# Reshaping a minibinder for a Panacea domain protein

The target was a Panacea domain-containing protein from Eubacteriales, possibly a single domain of it. Its binding site combined acidic and nonpolar helical surfaces with loops bearing aromatic side chains.

Target sequence: MNIFEVAKYFLNTMPMTHKKLQKMCYYAYVWYYVLNNRPLFDNKFQAWEHGPVDPGLYKEYKKYRYHTIEQHEDLDINEDVMVFLNMIIDKYGDLNAGDLEDLSHLELPWKIARGDKLSFESSNDPIEDKYIKTFYLKEYGDISKKEVNFKDKIKEYREKELLYV

Starting minibinder, 75 residues: MAEYGFTLSEFKKYRRYVKRLARYNNGKYSELVEKKARSVLKGQFKSKEDLDALLAIVRKEILENGISEEDLYPF

Structure prediction before any mutation:
Amino acid sequence: MNIFEVAKYFLNTMPMTHKKLQKMCYYAYVWYYVLNNRPLFDNKFQAWEHGPVDPGLYKEYKKYRYHTIEQHEDLDINEDVMVFLNMIIDKYGDLNAGDLEDLSHLELPWKIARGDKLSFESSNDPIEDKYIKTFYLKEYGDISKKEVNFKDKIKEYREKELLYV
Amino acid sequence: MAEYGFTLSEFKKYRRYVKRLARYNNGKYSELVEKKARSVLKGQFKSKEDLDALLAIVRKEILENGISEEDLYPF
């Protein structure tokens, strides 16, 4: 598959902003790779200031700016992939763009790619598969088989960001 | 030119960061938000007066208008 087919599937399922779409596609890549030991599509995500971004997807959807995208296009996707993408929607779909941004910020793959950069500095540095492979399953377990309270982790992160200088 | 020793581009960048901190504090600008913003941003300004001016402007914007998705764009 390519990332644009994944994006179309998410947009067919629910309206969302470009920022949320990027994060939904990132987590689809992450969990497919972690659970199936092979990529759903090529990883081109970069550690931008506001979380993981695929530059190709950015070019396609930047015209919507901060507005919610309402798009519905015909799509031919393998049933096994649809089942997987529905699981991603179940786990992440109720998080807003800001929640997803903050979730990505507390996770090692994005943080390592940022290095010493300040939170407001731009970066195109890649988010590496090797850190995705070593972080997500260890941190969360198999999310297809259990509940994870992402909102609690996000709340803890936000509190720490305000307190630690 | 820049009255406060920073460009419009720099102002927008720092404003976005301060608004993100306020979002972490339930959309409210507080002493905690200001303390964190000062700690992170002090190295970006030649004078305390310039930082004070920026924070005063952003505080007023948040109090009057809250925080929107446009405020946190681009991503």
């Amino acid at each position: 598959m390519n990332i644009f087919e994944v994006a179309k599937y998410f947009l067919n399922t629910m309206p969302m902003t470009h920022k949320k779409l990027q994060k939904m596609c990132y987590y689809a890549y992450v969990w497919y790779y972690v659970l199936n030991n092979r990529p759903l599509f090529d990883n081109k995500f970069q550690a931008w200031e506001h979380g993981p971004v695929d530059p190709g997807l950015y070019k396609e959807y930047k015209k919507y700016r901060y507005h919610t995208i309402e798009q519905h296009e015909d799509l031919d996707i393998n049933e096994d992939v649809m089942v997987f993408l529905n699981m991603i929607i179940d786990k992440y779909g109720d998080l807003n763009a800001g929640d997803l941004e903050d979730l990505s910020h507390l996770e090692l793959p994005w943080k390592i790619a940022r290095g010493d950069k300040l939170s407001f500095e731009s970066s195109n540095d890649p988010i590496e598969d090797k850190y995705i492979k070593t972080f997500y399953l260890k941190e969360y377990g198999d999310i297809s088989k259990k509940e994870v309270n992402f909102k609690d982790k996000i709340k803890e992160y936000r509190e720490k960001e305000l307190l630690y200088v | 030119m820049a009255e406060y020793g920073f460009t419009l581009s720099e102002f927008k960048k720092y404003r976005r960061y301060v608004k993100r901190l306020a979002r972490y504090n339930n959309g409210k600008y507080s002493e905690l938000v200001e303390k964190k913003a000062r700690s992170v941003l002090k190295g970006q300004f030649k004078s305390k007066e310039d930082l004070d001016a920026l924070l005063a402007i952003v505080r007023k914007e948040i109090l009057e208008n809250g925080i929107s998705e446009e405020d946190l764009y681009p991503f």

The site included target E101 and D102, a stretch from target R158 to V165, and loops carrying target H50, Y66 and F120. Below, residues belong to the binder unless labelled as the target's. All structures and outcomes were computed, and none was confirmed by experiment. Each design was built on the current lead, initially the starting sequence, and swaps were carried forward only where stated.

## 1. R20N, R23Y, L41I

The swaps R20N, R23Y and L41I were predicted to be highly damaging. In helix 1, R20 and R23 had formed salt bridges with target E101 and D102, while L41 in helix 2 had rested against target F120. No reliable binding arrangement emerged, possibly because both positive charges facing the acidic patch were gone.

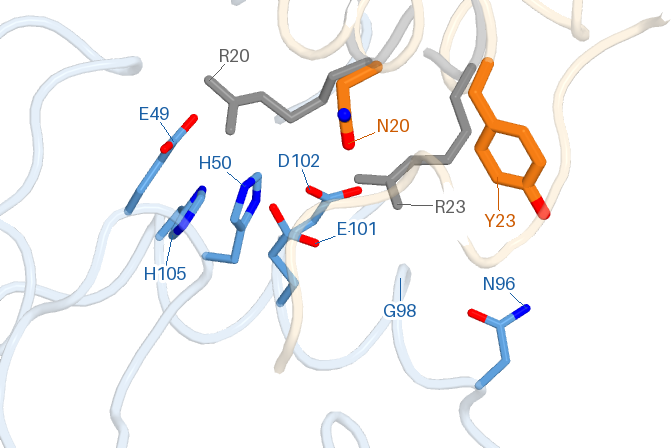
R20N and R23Y are overlaid on the earlier pose, with old side chains gray, new ones orange, and target E49, H50, G98, E101, D102 and H105 blue. Each close-up shows one of several predicted models, with close polar atoms joined by dashes; the discussion ignores those that don't recur across predictions.

## 2. L32A, E70R

Together, L32A and E70R were predicted to be tolerated, without displacing the current lead. Shortening L32 in helix 2 gave up most of its contact with target L162 and L163. Loop residue R70 still leaned on target Y66, despite the like charge of target R65 nearby.

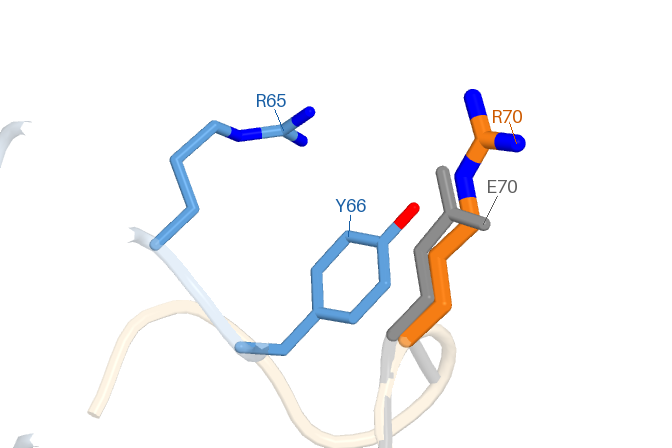
E70R is shown with target R65 and Y66.

## 3. Y24R, F75R

With Y24R and F75R, the design ranked worse. In helix 1, R24 formed a salt bridge with target D102 but lost the tyrosine's packing against target E161 and L162. At the C-terminus, R75 abandoned the phenylalanine's contacts around target K19 and Y58 and approached the positive target R65. Either swap could have contributed.

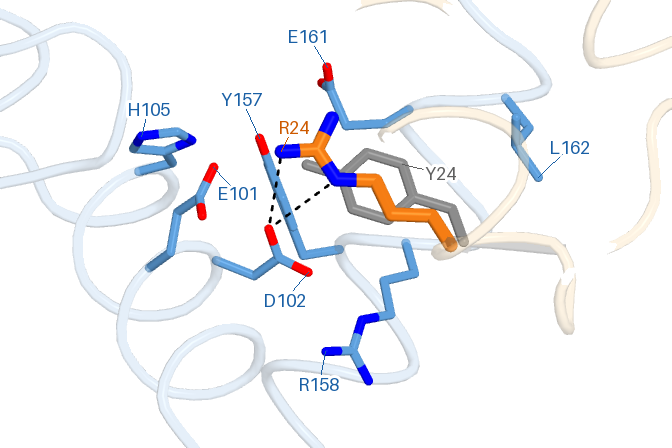
Y24R appears among target D102, Y157, R158, E161 and L162.

## 4. R20V, K36R

Predicted affinity was essentially unchanged by R20V and K36R, and neither was kept. Valine lost the salt bridge to target E101, while R36 in helix 2 preserved a hydrogen bond to the backbone of target E161. R16 gained a hydrogen bond to target H50. R20 thus seemed dispensable here, with the neighboring arginines still present.

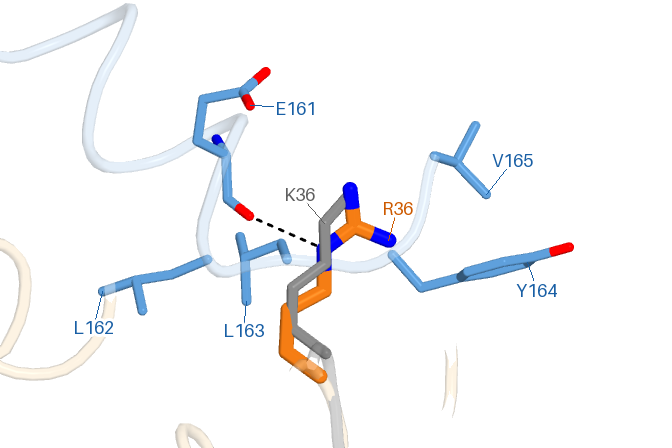
K36R is drawn beside target E161 through V165.

## 5. R23P, Y24F, L32I

Combining R23P, Y24F and L32I was predicted to diminish binding sharply, and the binder could not be placed reliably. The swaps removed the charge and hydroxyl that had engaged target D102. Proline, which lacks a backbone amide hydrogen, may also have disrupted helix 1.

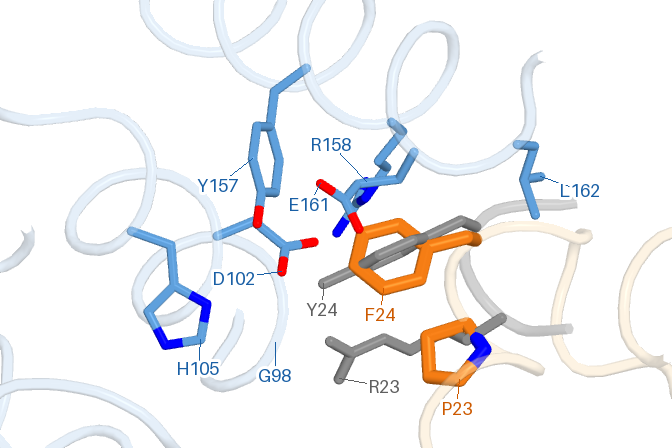
Y24F and R23P are shown near target G98, D102, R158, E161 and L162.

## 6. L21Q

The single swap L21Q was predicted to be damaging. Leucine in helix 1 had nestled against target L162, whereas glutamine only grazed target E161 and L162. A polar amide was probably a poor partner for the target's leucine.

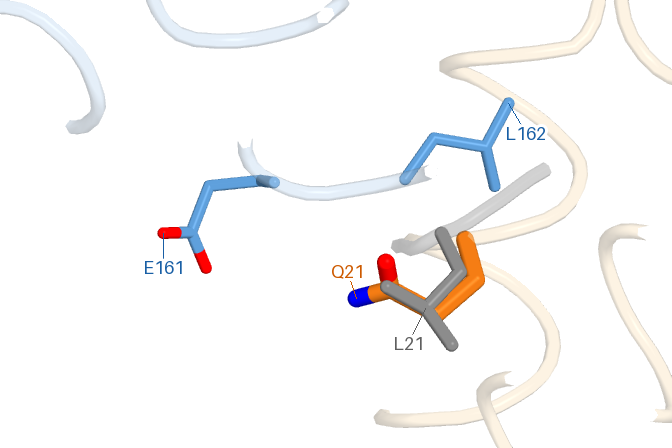
L21Q appears with target E161 and L162.

## 7. I67V, F75T

The pair I67V and F75T was predicted to boost binding, and this design became the current lead. Loop position 67 had no lasting target contact before or after, and T75 gave up the phenylalanine's packing. Elsewhere, E69 gained a salt bridge with target K19, R23 met target G98, and Y24 reached target L106 while losing its hydrogen bond to target D102. The benefit may have come from this resettling of the interface.

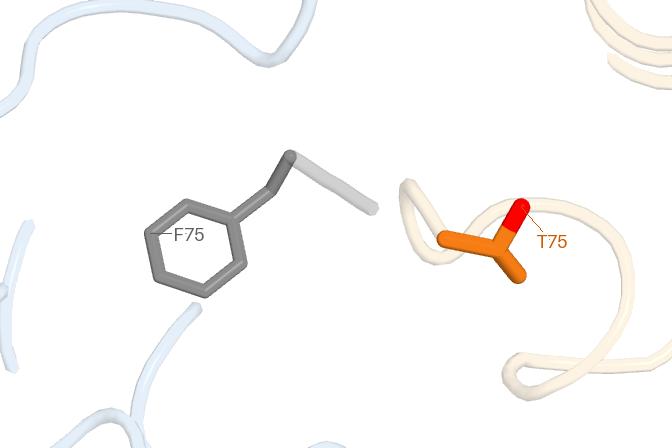
F75T is shown with the old binder overlaid on the new pose and no target residue near enough to draw.

## 8. K13E, Y24S, L32P

The design carrying K13E, Y24S and L32P ranked far worse and yielded no dependable complex. K13 in helix 1 had lain against target F120, Y24 had spanned a surface from target D102 to L162, and L32 had touched target L163. Serine was probably too small to replace the ring, although the charge reversal or the helical proline could also have mattered.

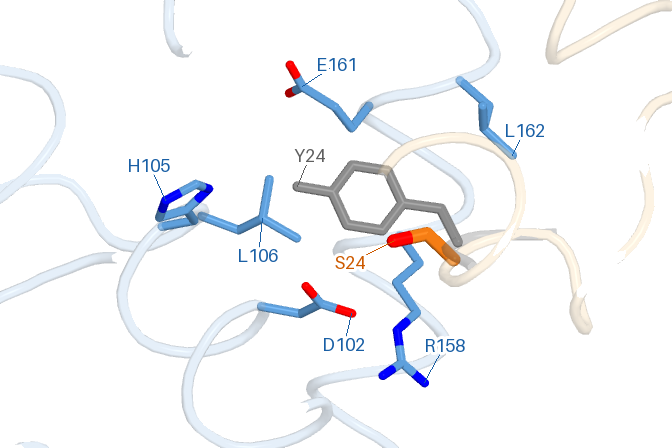
Y24S is overlaid on the earlier pose beside target D102, L106, R158, E161 and L162.

## 9. K36R, Y73D

Predicted affinity decreased with K36R and Y73D. R36 retained the lysine's salt bridge to target E161 and its hydrogen bonds to the target backbone. In the C-terminal loop, D73 only brushed target Y66, where tyrosine had covered target R65 and Y66, and E70 also lost its contact there. Since K36R had been tolerated in design 4, the missing ring was the likelier cause.

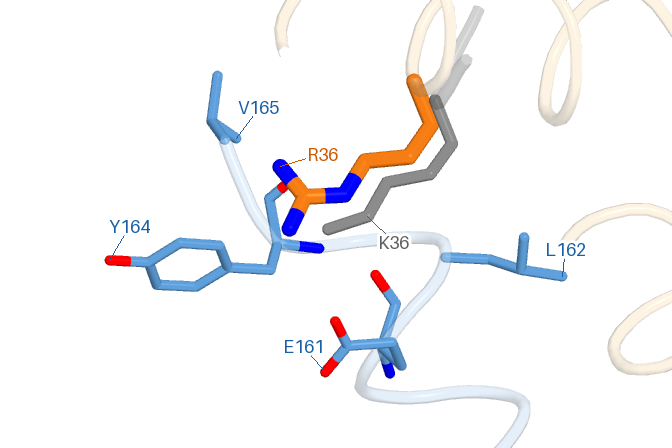
K36R is shown with target E161, L162, Y164 and V165.

## 10. R16A, R20V, R23A

Introducing R16A, R20V and R23A was predicted to be severely damaging, leaving the binder's placement uncertain. These arginines had together formed salt bridges with target E49, E101 and D102. R20V had been tolerated in design 4, suggesting that helix 1 could spare one of these charges but not the whole set.

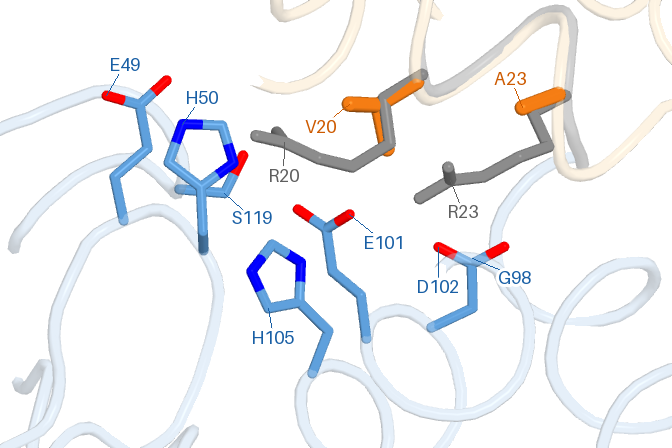
R20V and R23A are superimposed on the earlier pose near target E49, G98, E101, D102 and H105.

## 11. K13Y, L32A, E70V

With K13Y, L32A and E70V, the binder was predicted to bind far worse, and no convincing arrangement was found. The original residues had contacted target F120, L163 and Y66, respectively. The earlier tolerance of L32A pointed toward K13Y or E70V, but the contacts could not distinguish them.

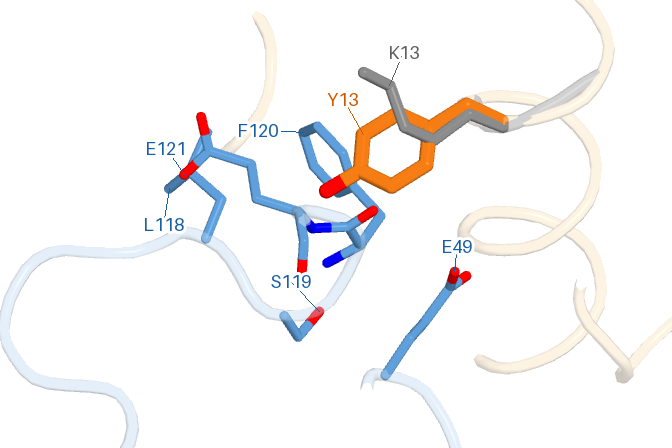
K13Y is overlaid on the earlier pose with target E49 and L118 through E121.

## 12. Y14W, Q44R

The Y14W and Q44R design ranked worse. W14 in helix 1 still met target F120, while R44 in helix 2 exchanged that contact for a salt bridge with target E121. Farther away, E69 lost its salt bridge to target K19. The bulkier side chains may have shifted the binder, offsetting the new charge pair.

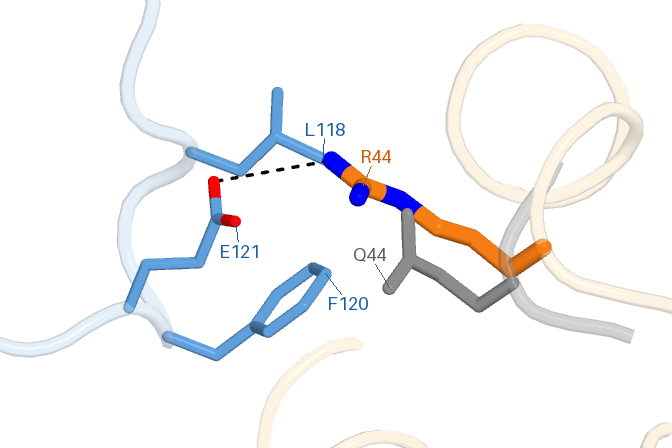
Q44R appears beside target L118, F120 and E121.

## 13. L72F

On its own, L72F was predicted to be advantageous and was carried into the current lead. The backbone of this loop residue kept its hydrogen bond to target H50 and added another to target K19. Because the new contact involved the main chain, phenylalanine may have acted indirectly, by favoring a loop shape that suited the site.

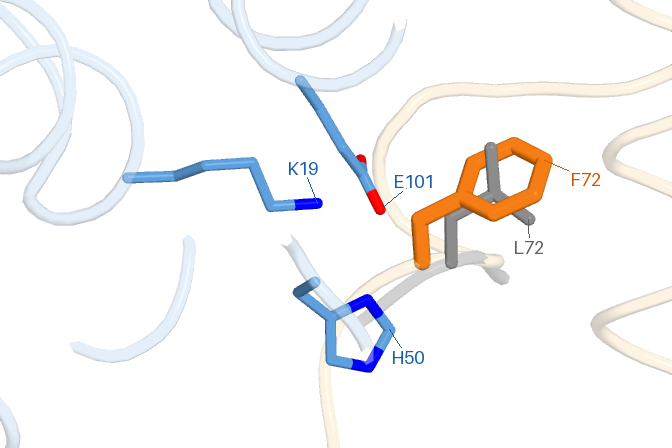
L72F is drawn with target K19, H50 and E101.

## 14. Y24N, L32E, F72I

Predicted affinity decreased steeply with Y24N, L32E and F72I, and the modelled complex became unreliable. The swaps removed the ring lying across target L106 and L162, put a charge where leucine had met target L163, and replaced the newly adopted phenylalanine. Their separate effects could not be resolved.

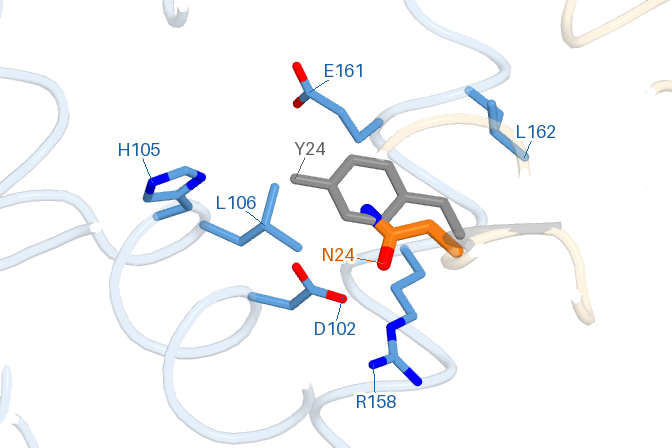
Y24N is superimposed on the earlier pose among target D102, L106, R158, E161 and L162.

## 15. Y24E, F72A

Pairing Y24E with F72A was predicted to diminish binding greatly, with no trustworthy placement. Glutamate would have brought negative charge toward target D102 and E161, where tyrosine had offered a broad, neutral surface. Alanine may also have loosened the loop beside target K19 and H50.

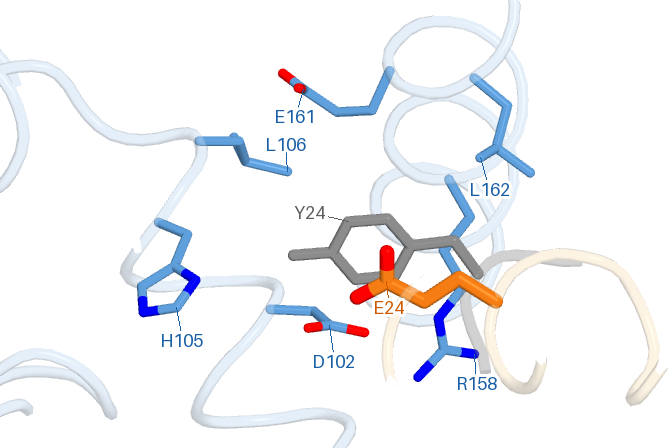
Y24E is shown with target D102, L106, R158, E161 and L162.

## 16. Y14M, Q44L

The design with Y14M and Q44L ranked far worse. Yet M14 still lay against target F120, and L44 kept the contact with target L118 while also reaching target F120. These contacts did not explain the large decline.

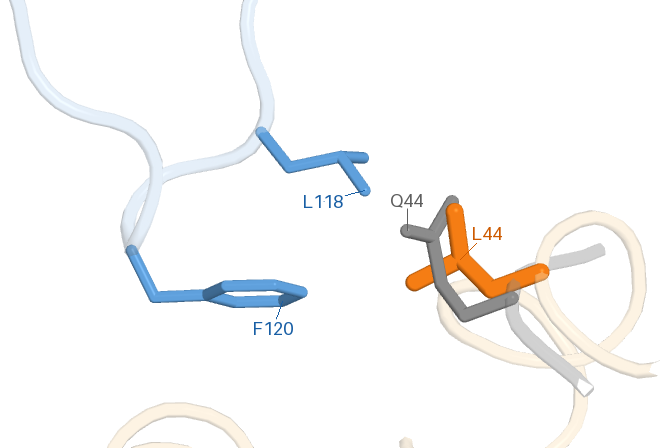
Q44L appears with target L118 and F120.

## 17. Y24P, E69H, P74H

Together, Y24P, E69H and P74H were predicted to be strongly damaging. Of the tyrosine's partners, P24 retained only target R158, and H69 lost the salt bridge to target K19. Closer contact between H74 and target H50 apparently could not offset these losses or a possible distortion of helix 1.

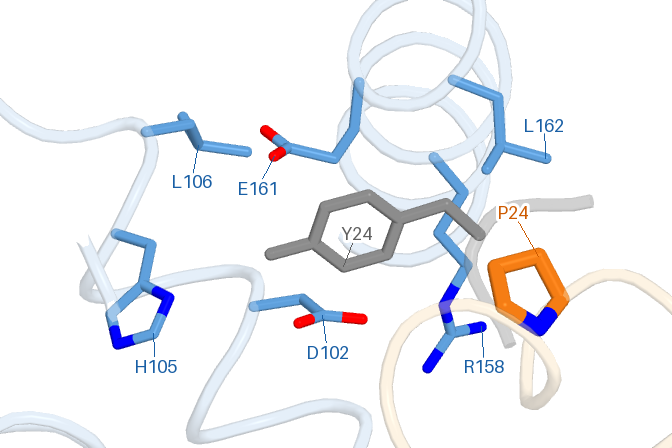
Y24P is drawn among target D102, L106, R158, E161 and L162.

## 18. R16E, K35R, E70K

Predicted affinity increased with R16E, K35R and E70K, and all were carried into the current lead. Position 16 traded its salt bridge with target E49 for packing and a hydrogen bond with target H50, whose ring can donate a hydrogen bond to a carboxylate. R35 in helix 2 newly grazed target V165, K70 stayed against target Y66, and K36 gained a salt bridge with target E161. The histidine contact was a plausible contributor, but no swap was tested alone.

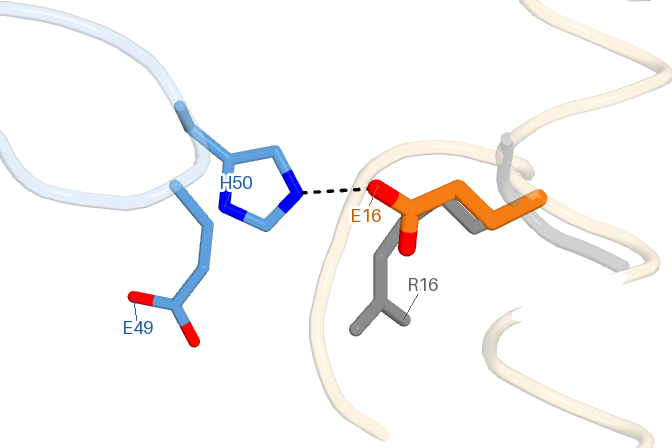
R16E is shown beside target E49 and H50.

## 19. E16A, E69D, K70E

The design bearing E16A, E69D and K70E was predicted to bind worse. A16 lost the hold on target H50, and E70 only skimmed target Y66. D69 kept its negative charge but lost the salt bridge to target K19, perhaps because aspartate was too short to reach.

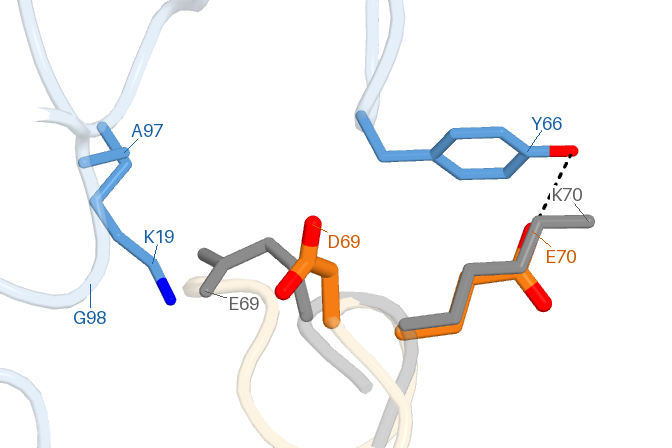
E69D and K70E appear with target K19, Y66, A97 and G98.

## The resulting binder

Design 18 was the best overall. It carried R16E, K35R, I67V, E70K, L72F and F75T, ranked far better than the start, and had a confidently predicted interface.

Final sequence: MAEYGFTLSEFKKYREYVKRLARYNNGKYSELVERKARSVLKGQFKSKEDLDALLAIVRKEILENGVSEKDFYPT

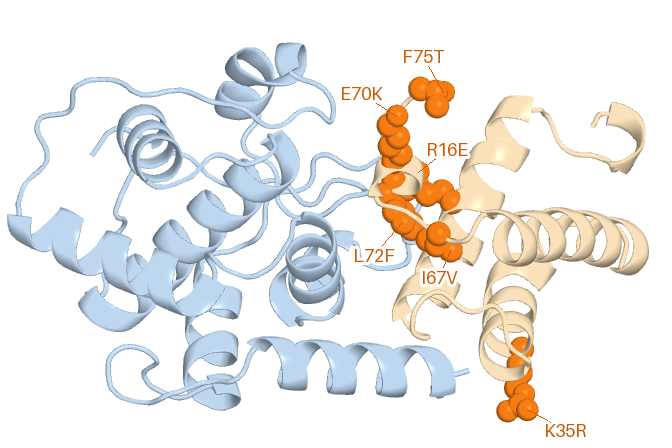
The whole final complex is shown with the target pale blue, the binder pale orange, and side chains that differ from the start as orange spheres.

## What this target wants from a binder

Along helix 1, the predictions favored positive charge from R20 and R23 facing target E101 and D102, a nonpolar L21 against target L162, and the broad ring of Y24 across target L106 and L162. Every design replacing Y24 ranked worse, although each included other swaps. Glutamate at position 16 appeared to suit target H50. K13, Y14, Y17 and L41 surrounded target F120, with Q44 against target L118, while a long, basic side chain at position 36 engaged target E161.

In the C-terminal loop, the predictions favored phenylalanine at position 72, the only improvement isolated to one swap. Combined swaps also supported glutamate at 69 for target K19 and tyrosine at 73 for target Y66. Position 70 accepted either charge, and position 75 did not need a ring.

The predictions argued against putting prolines in the helices, removing both R20 and R23, or placing a polar amide at position 21. Changing Y14 and Q44 together was also disfavored, even when the new side chains appeared to make suitable contacts.